# Fitting a nanobody to an NAD(P)-binding domain

How do you cover a surface that is oily in one spot and charged in the next? Our target, an NAD(P)-binding domain-containing protein from Actinomycetes, mixes aromatic and aliphatic side chains with exposed backbone and charges of both signs. A binder has to bury the oily parts while replacing the water it strips from the polar ones.

The target: MLADQGETLTLFARDTSRIHAVPEGAAVIQGDVNDRVTLAQAVRGQDVVYANLAGDIDRQAQAVVETMQAEGVQRLIFVTALGIYREVPGAFGRWNRDTIGEATLDTYAAASDTVEASTLDYTVLRPAWLSDADEINYQTTRRDEPFRGTTVSRRSVAALVADLVANPDTHIRENLGVNKPSTDGDRPVW

The starting nanobody: QVQLVESGGGSVQAGGSLRLSCAASGSVFSINDMGWYRQAPGKQRELVAAITREGRTDYADFVKGRFTISRDNAKNTVYLQMNSLKPEDTAVYYCKATLYFGLNDDSAIHYWGQGTQVTVSS

Structure prediction before any mutation:
């Protein structure tokens, strides 16, 4: 999919041990994004940066944004999680916040705010709870509408990322919830 | 919330076998990863075996083919068949279940069982 577009992609993950299906034309760098030299080398000359951060992600988001701006790379796909804006309704929203924790959600929200305050051509993704189902079946919701559903497959999120890389002018400066249709409930529906 | 209940522990002579079970209850949903950990007195908790919902397995090196993990998704139950047991396998064995809410490994919620004692006499 990605090779068909002729674009280069840098995959950033703090821990690359779980990455075993890297799209053709993408680079994966195992390292701490706080190493600014390594980060700049990974970003330089890339068409798209995909960031899936862990740990101190608000500081890491700042590093990614600053480095991309310094290197002149504009397209960012940034992964967060459902519930960071209290956008998940009802009993599921309450369960979600209690389960993930307010501090964790606040950290993701701060990272997203950093990305959205930048001049980058970003797309923020807020996936639902993840399944390993072998399917591509998802819908998206805007930041300003209630989050729908409770689950989504990892393959579905990967397909959305591939679509964004292949169509770089789509969903610019948007923040999308991502879920499997018809999975509403008070708890994750698999 | 998800509760994990282990069973099947006990005492056995070296060379013997035990079969551990862990049933998930509370909320009825498919858990992505399930696994077994163990902790001997004064030691850190260590992975024994893990299995994904789709059946992919991962074993600690010390298992060396003696243990087999399996799961029954319809019952939300994971099993550990333990053969050729050694005294050094003596530990409390804990069931673990994991749900993921982000695309990285740190975006996970872990549920732990209370543990079941396995004692292997020489």
């Amino acid at each position: 999919m990605l090779a068909d577009q002729g674009e280069t992609l840098t995959l950033f993950a703090r821990d690359t041990s779980r990455i075993h299906a890297v799209p053709e034309g993408a680079a994966v760098i195992q390292g701490d994004v706080n190493d600014r030299v390594t980060l700049a080398q990974a970003v330089r000359g890339q068409d798209v940066v995909y960031a899936n951060l862990a740990g101190d992600i608000d500081r890491q988001a700042q590093a990614v944004v600053e480095t991309m701006q310094a290197e002149g790379v504009q397209r960012l796909i940034f992964v967060t999680a459902l519930g960071i804006y209290r956008e998940v309704p009802g009993a599921f929203g309450r369960w979600n916040r209690d389960t993930i924790g307010e501090a964790t959600l606040d950290t993701y929200a701060a990272a997203s705010d950093t990305v959205e305050a930048s001049t980058l051509d970003y797309t923020v993704l807020r996936p639902a709870w993840l399944s390993d189902a072998d399917e591509i079946n998802y819908q998206t919701t805007r930041r300003d509408e209630p989050f729908r559903g409770t689950t989504v497959s990892r393959r579905s999120v990967a397909a959305l990322v591939a679509d964004l890389v292949a169509n770089p002018d789509t969903h610019i400066r948007e923040n999308l919830g991502v879920n499997k249709p018809s999975t509403d409930g008070d708890r994750p529906v698999w | 919330q998800v509760q994990l209940v282990e069973s099947g522990g006990g005492s056995v002579q070296a060379g013997g076998s035990l079969r551990l079970s862990c049933a998930a209850s509370g909320s009825v949903f498919s858990i992505n990863d399930m696994g077994w950990y163990r902790q001997a007195p004064g030691k850190q908790r260590e992975l024994v075996a893990a299995i994904t919902r789709e059946g992919r397995t991962d074993y600690a090196d010390f298992v060396k083919g003696r243990f087999t993990i399996s799961r029954d998704n319809a019952k939300n139950t994971v099993y550990l068949q333990m053969n050729s047991l050694k005294p050094e396998d003596t530990a409390v064995y804990y069931c673990k279940a994991t749900l993921y809410f982000g695309l990285n490994d740190d975006s996970a919620i872990h549920y732990w069982g209370q543990g079941t004692q396995v004692t292997v006499s020489s």

All the structures and binding effects here come from computation, not measurement. Numbering runs sequentially along each chain, without an antibody scheme. Every substitution is in the binder, and each variant is compared with its parent, the best design so far.

## 1. Y100Q + F101K + S107W + Y111T

We begin in CDR3. Y100 pairs backbones with target L130 and lies against L130 and R154, while F101 nestles among target A81, I100, T104, Y108 and W129. S107 hydrogen-bonds to target Y108, and Y111 grazes target T99.

This variant is a far poorer predicted binder, and we keep the parent. No reliable binding geometry emerges. Putting lysine into F101's largely hydrophobic pocket looks costly, but we cannot divide the blame among four substitutions.

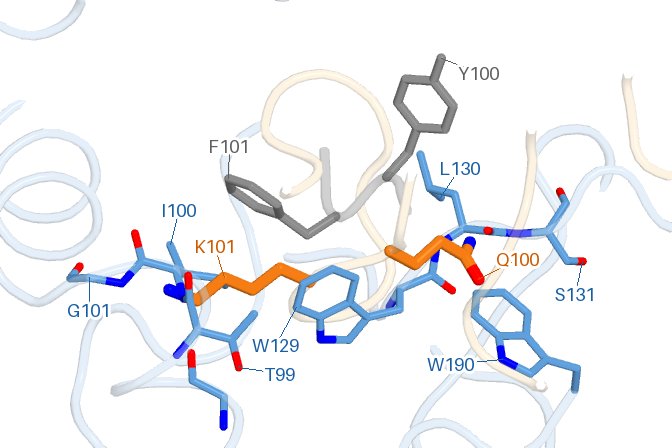
F101K and Y100Q, overlaid on the parent's pose near target I100, W129 and L130, with old side chains gray, new ones orange and target residues blue. The close-ups each come from a single predicted structure, whose polar contacts are dashed; the discussion ignores those that don't recur across predictions.

## 2. I109V

I109, in CDR3, rests against target T99 and W129. Trimming it to valine is predicted to strengthen binding, so this variant becomes the parent.

Valine keeps both partners, and the binder shifts. Perhaps the smaller side chain lets the loop settle better, though the contacts alone do not explain the gain.

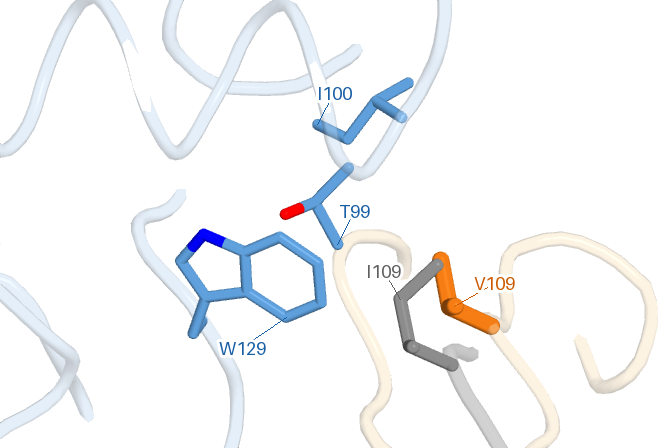
I109V beside target T99, I100 and W129.

## 3. N32S + Y100H

In this parent, CDR1's N32 only brushes target L130, S131, D132, R154 and W190. Y100 holds its backbone bond to target L130 and packs against L130 and R154.

By the model, the variant is less likely to bind, and we set it aside. S32 finds no lasting partner, and H100 merely skims target W129 and R154. New contacts form elsewhere as the binder moves, but losing the backbone pairing plausibly outweighs them.

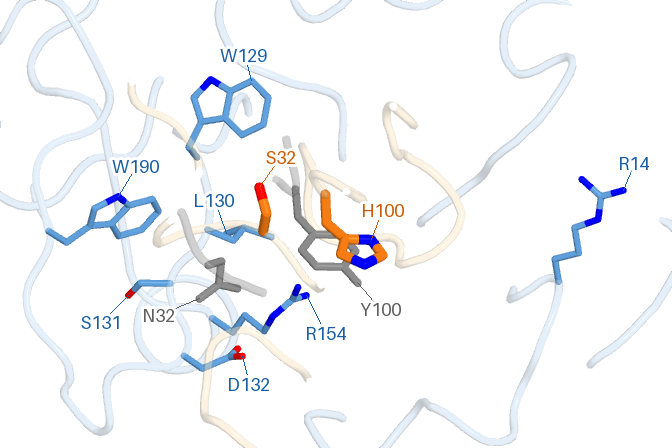
Y100H and N32S near target W129, L130, R154 and W190.

## 4. L99E

L99 in CDR3 touches three target tryptophans: W95, W129 and W190. Glutamate here is predicted to weaken binding, so leucine stays.

In the shifted pose, E99 retains only W129. A carboxylate is expensive to remove from water, and these rings probably offer little in return.

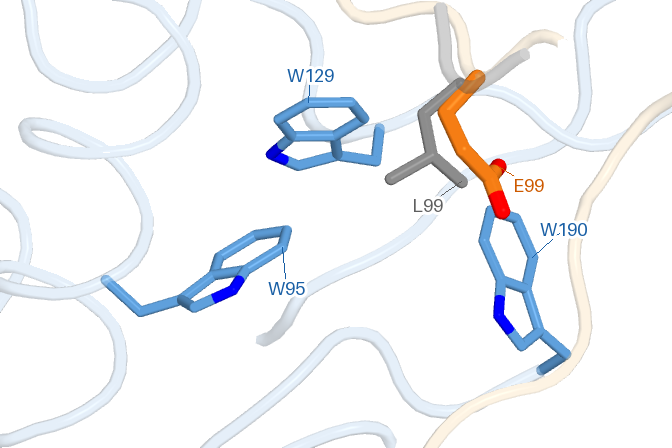
L99E among target W95, W129 and W190.

## 5. D33H

CDR1's D33 forms a salt bridge with target R14, but also sits close to the like charge of target D132. The histidine variant is a better predicted binder, and we carry it forward.

The binder repositions, and H33 hydrogen-bonds to D132. Exchanging repulsion for a hydrogen bond is apparently worth giving up the salt bridge.

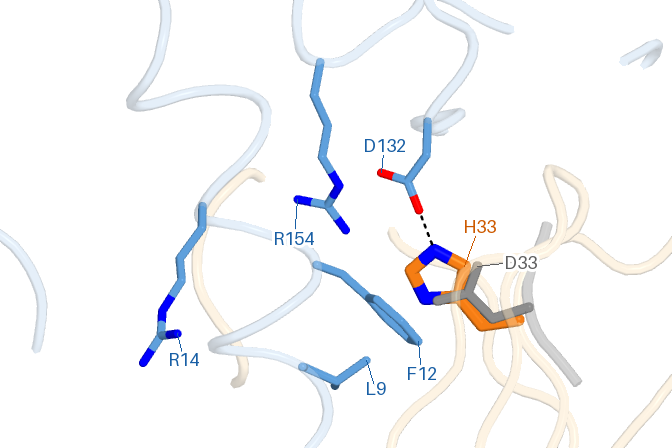
D33H with target R14, D132 and R154.

## 6. N104S + S107A

Back in CDR3, N104 hydrogen-bonds to target N52 and the backbone of target L53, while S107 bonds to target Y108. Together these substitutions are predicted to strengthen binding, giving us a new parent.

S104 keeps the L53 bond, reaches N52 through its own backbone and packs against target A54. A107 hardly meets Y108. Nearby, binder L103 gains a backbone bond to N52, and binder D106 bonds to target G55's backbone. Smaller side chains may let the loop lie closer, though neither earns the credit alone.

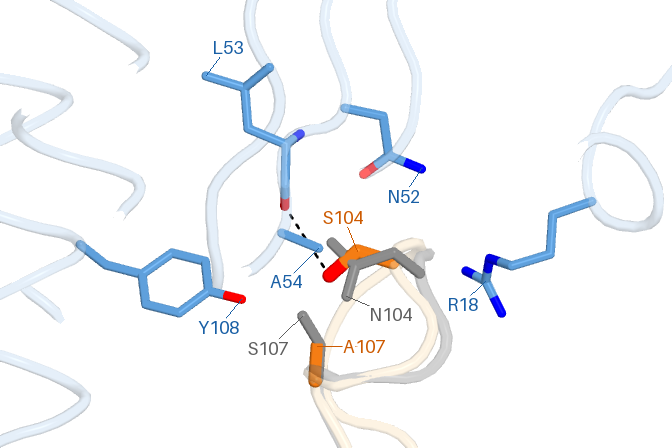
N104S and S107A near target N52, L53, A54 and Y108.

## 7. F101M + L103E

F101 occupies its pocket beside target Y108 and W129. L103, also in CDR3, packs against target V79 and L130, with a backbone bond to target N52.

The model finds this variant less likely to bind, so both original residues remain. M101 reaches only target I100 and W129. E103 trades its contacts for a salt bridge with target R154, and binder S104 loses its hold as the pose changes. One ion pair seems poor compensation for so much packing.

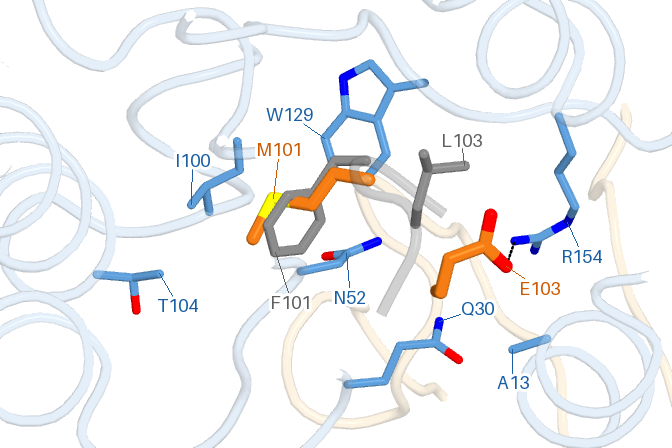
F101M and L103E with target N52, I100, W129 and R154.

## 8. S104G

S104 hydrogen-bonds to target N52 and L53 and touches target A54. With glycine, predicted binding is about the same, and we retain serine.

The binder shifts, leaving G104 only faint contact with N52 and L53. The contacts do not explain why this costs so little.

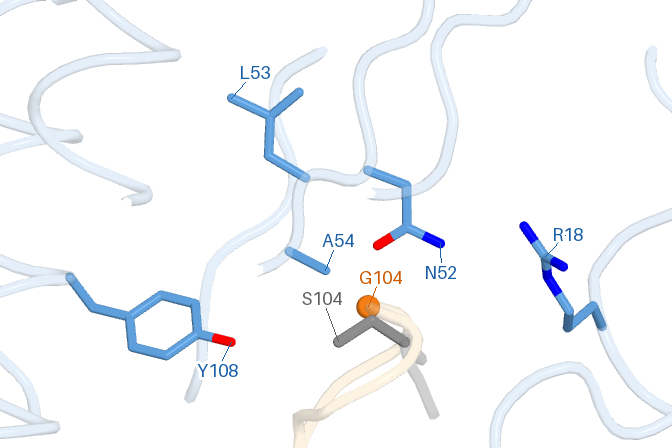
S104G beside target N52, L53 and A54.

## 9. N32K

N32 now hydrogen-bonds to target L130's backbone and leans on target W190. Lysine makes a poorer predicted binder, and we keep asparagine.

K32 touches target S131, D132 and W190 and forms a salt bridge with D132. But the backbone bond disappears, and the displaced binder loses V109's contact with target W129. The longer side chain may gain its charge partner at the expense of overall fit.

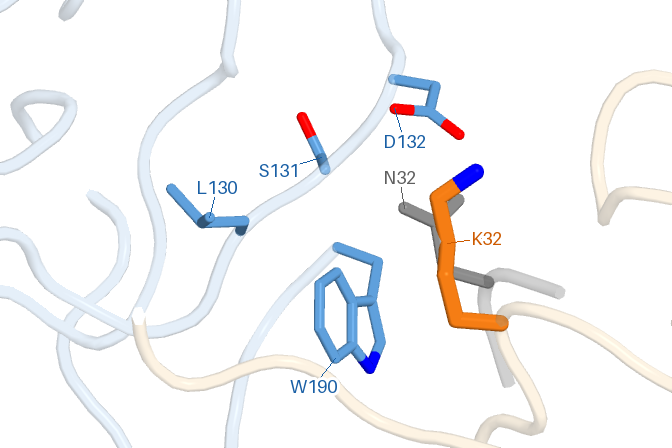
N32K near target L130, S131, D132 and W190.

## 10. R56H

R56, in CDR2, has just a glancing contact with target D132. Histidine leaves predicted binding essentially unchanged, so the parent stands.

H56 is equally peripheral, which suggests this position contributes little in this pose.

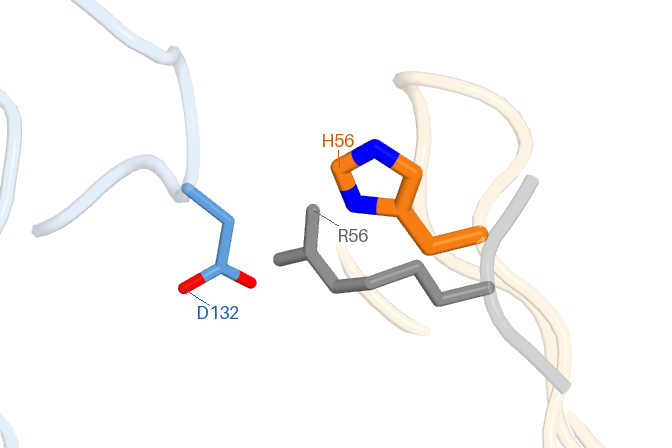
R56H and target D132.

## 11. N32L + D105P

N32 supplies its bond to target L130 and its contact with target W190. CDR3's D105 packs against and forms a salt bridge with target R18, near the like charge of target D15.

This pair is predicted to weaken binding greatly, and we discard it. L32 has no stable partner, and P105 scarcely reaches R18. The binder moves, losing S30's bond to target W190 and H33's to target D132. Leucine's side chain cannot hydrogen-bond and proline restricts the backbone, so either could be responsible.

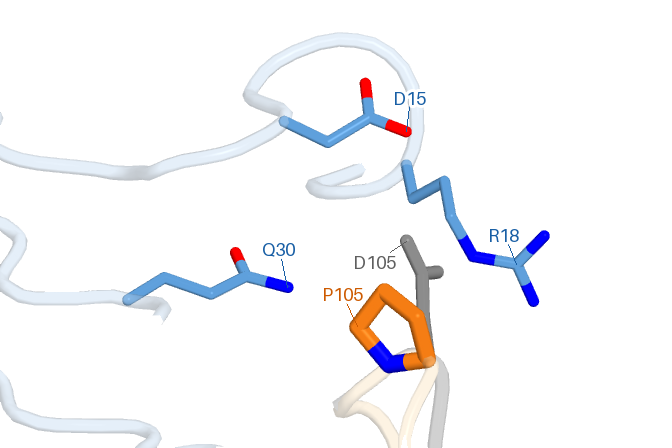
D105P near target D15, R18 and Q30.

## 12. D105W

Now D105, with its salt bridge to target R18, changes alone. By the model, the tryptophan variant is about as likely to bind, and aspartate stays.

W105 packs against target Q5, L9 and A54 in an altered pose. Binder R56 gains a salt bridge with target D15, while binder L103 and S104 lose their backbone bonds to target N52. Gains and losses appear to cancel.

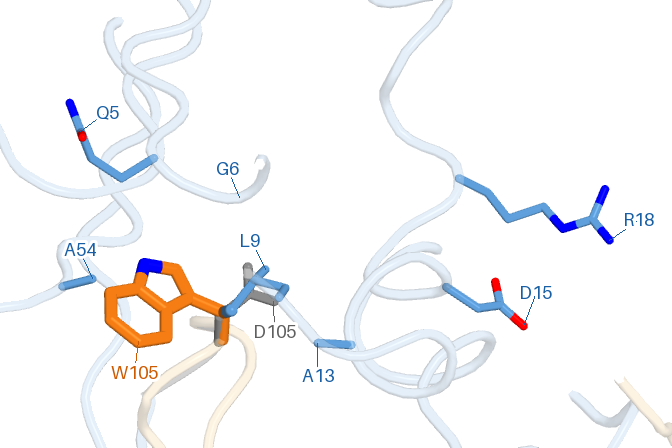
D105W with target Q5, L9, R18 and A54.

## 13. Y100I

Here Y100 changes alone, starting from its backbone bond to target L130 and packing against target L130 and R154. Isoleucine gives a poorer predicted binder, so tyrosine remains.

I100 preserves both L130 interactions but loses R154 as the binder shifts. Backbone pairing is apparently not enough. Tyrosine's broad ring may seat the loop better than either isoleucine or the smaller histidine.

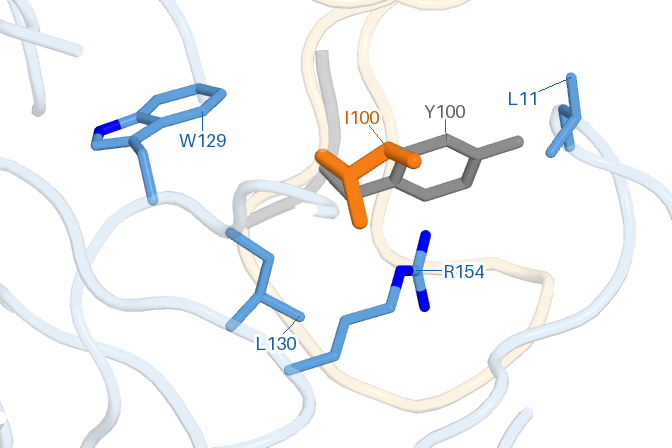
Y100I beside target W129, L130 and R154.

## 14. L103M

L103 lies against target V79 and L130, its backbone bonded to target N52. Methionine makes no clear difference to predicted binding, and we keep leucine.

M103 preserves these contacts and adds target V157, while binder S104 loses target A54. This patch seems to accept either aliphatic shape.

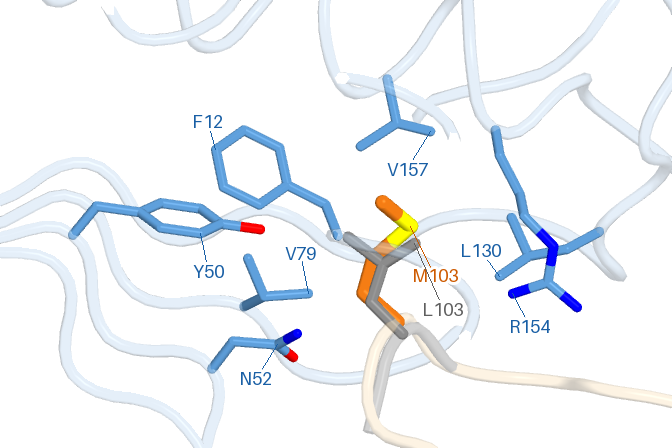
L103M with target N52, V79, L130 and V157.

## 15. H33D + S104N + D106G + A107S

H33 bonds to target D132, and S104 to target N52 and L53. D106 touches target A54 and bonds to target G55's backbone, while A107 grazes target Y108.

The variant is less likely to bind, by the model, and the parent stands. D33 again faces a like charge, N104 lacks the N52 bond, and G106 makes no steady contact, although S107 regains its bond to Y108. Three substitutions undo earlier adopted ones, so we cannot isolate glycine's cost.

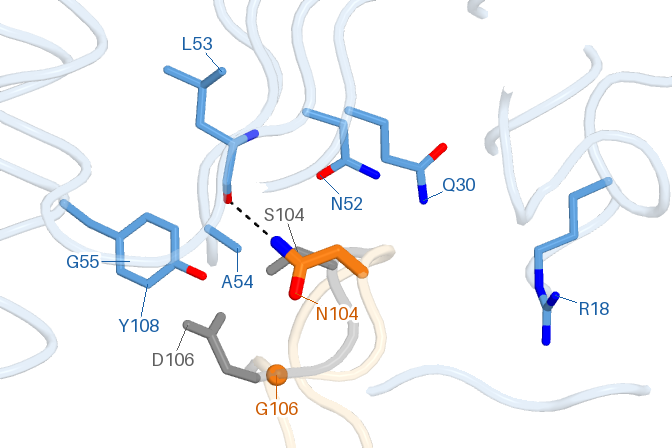
S104N and D106G near target N52, L53, A54 and G55.

## 16. S30T + T98S + G102S + D105E

CDR1's S30 makes a backbone bond to target W190. In CDR3, T98 has no regular partner, G102 brushes target T80, L130 and R154, and D105 pairs with target R18 near target D15.

This combination is a better predicted binder, and we adopt it. The pose shifts, T30 keeps its bond, and S98 remains without a partner. S102 adds a hydrogen bond to T80's backbone, while E105 retains R18 without the close approach to D15. Either could help, but neither is tested alone.

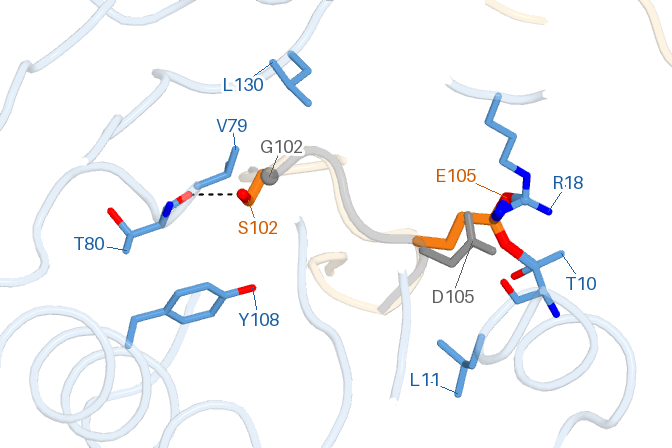
D105E and G102S near target R18, V79 and T80.

## What this target wants

That last variant is the best overall, and a far better predicted binder than the start. It carries S30T + D33H + T98S + G102S + N104S + D105E + S107A + I109V.

The final nanobody: QVQLVESGGGSVQAGGSLRLSCAASGSVFTINHMGWYRQAPGKQRELVAAITREGRTDYADFVKGRFTISRDNAKNTVYLQMNSLKPEDTAVYYCKASLYFSLSEDAAVHYWGQGTQVTVSS

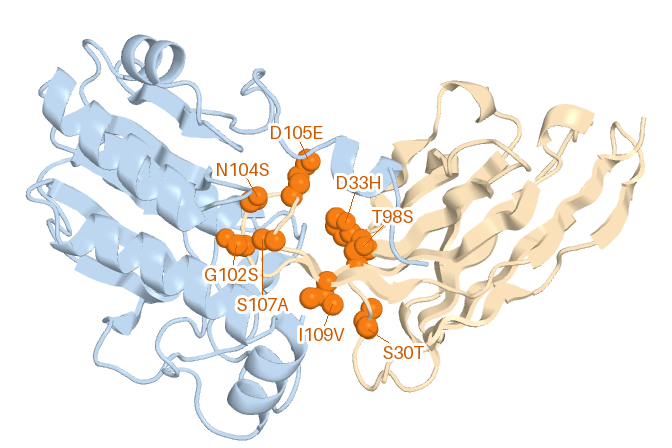
The final complex, with the target pale blue, the binder pale orange and side chains that differ from the start as orange spheres.

The predictions favor a hydrophobic core in CDR3: leucine at 99 against the target's tryptophans, tyrosine at 100 along target L130, and leucine or methionine at 103 against target V79. Phenylalanine at 101 fills the neighbouring pocket, though it is never replaced alone. At 109, valine is preferred to isoleucine.

Around that core, they favor compact hydrogen-bonding residues: asparagine at 32 for target L130's backbone and histidine at 33 for target D132. The favored combinations also place serines at 102 and 104, alanine at 107 and glutamate at 105, facing target R18. Positions 56, 104 and 105 each tolerate another side chain.

Finally, the predictions argue against putting charge into the hydrophobic core, placing an acid at 33 beside target D132, or gaining a salt bridge at the price of close packing and backbone hydrogen bonds.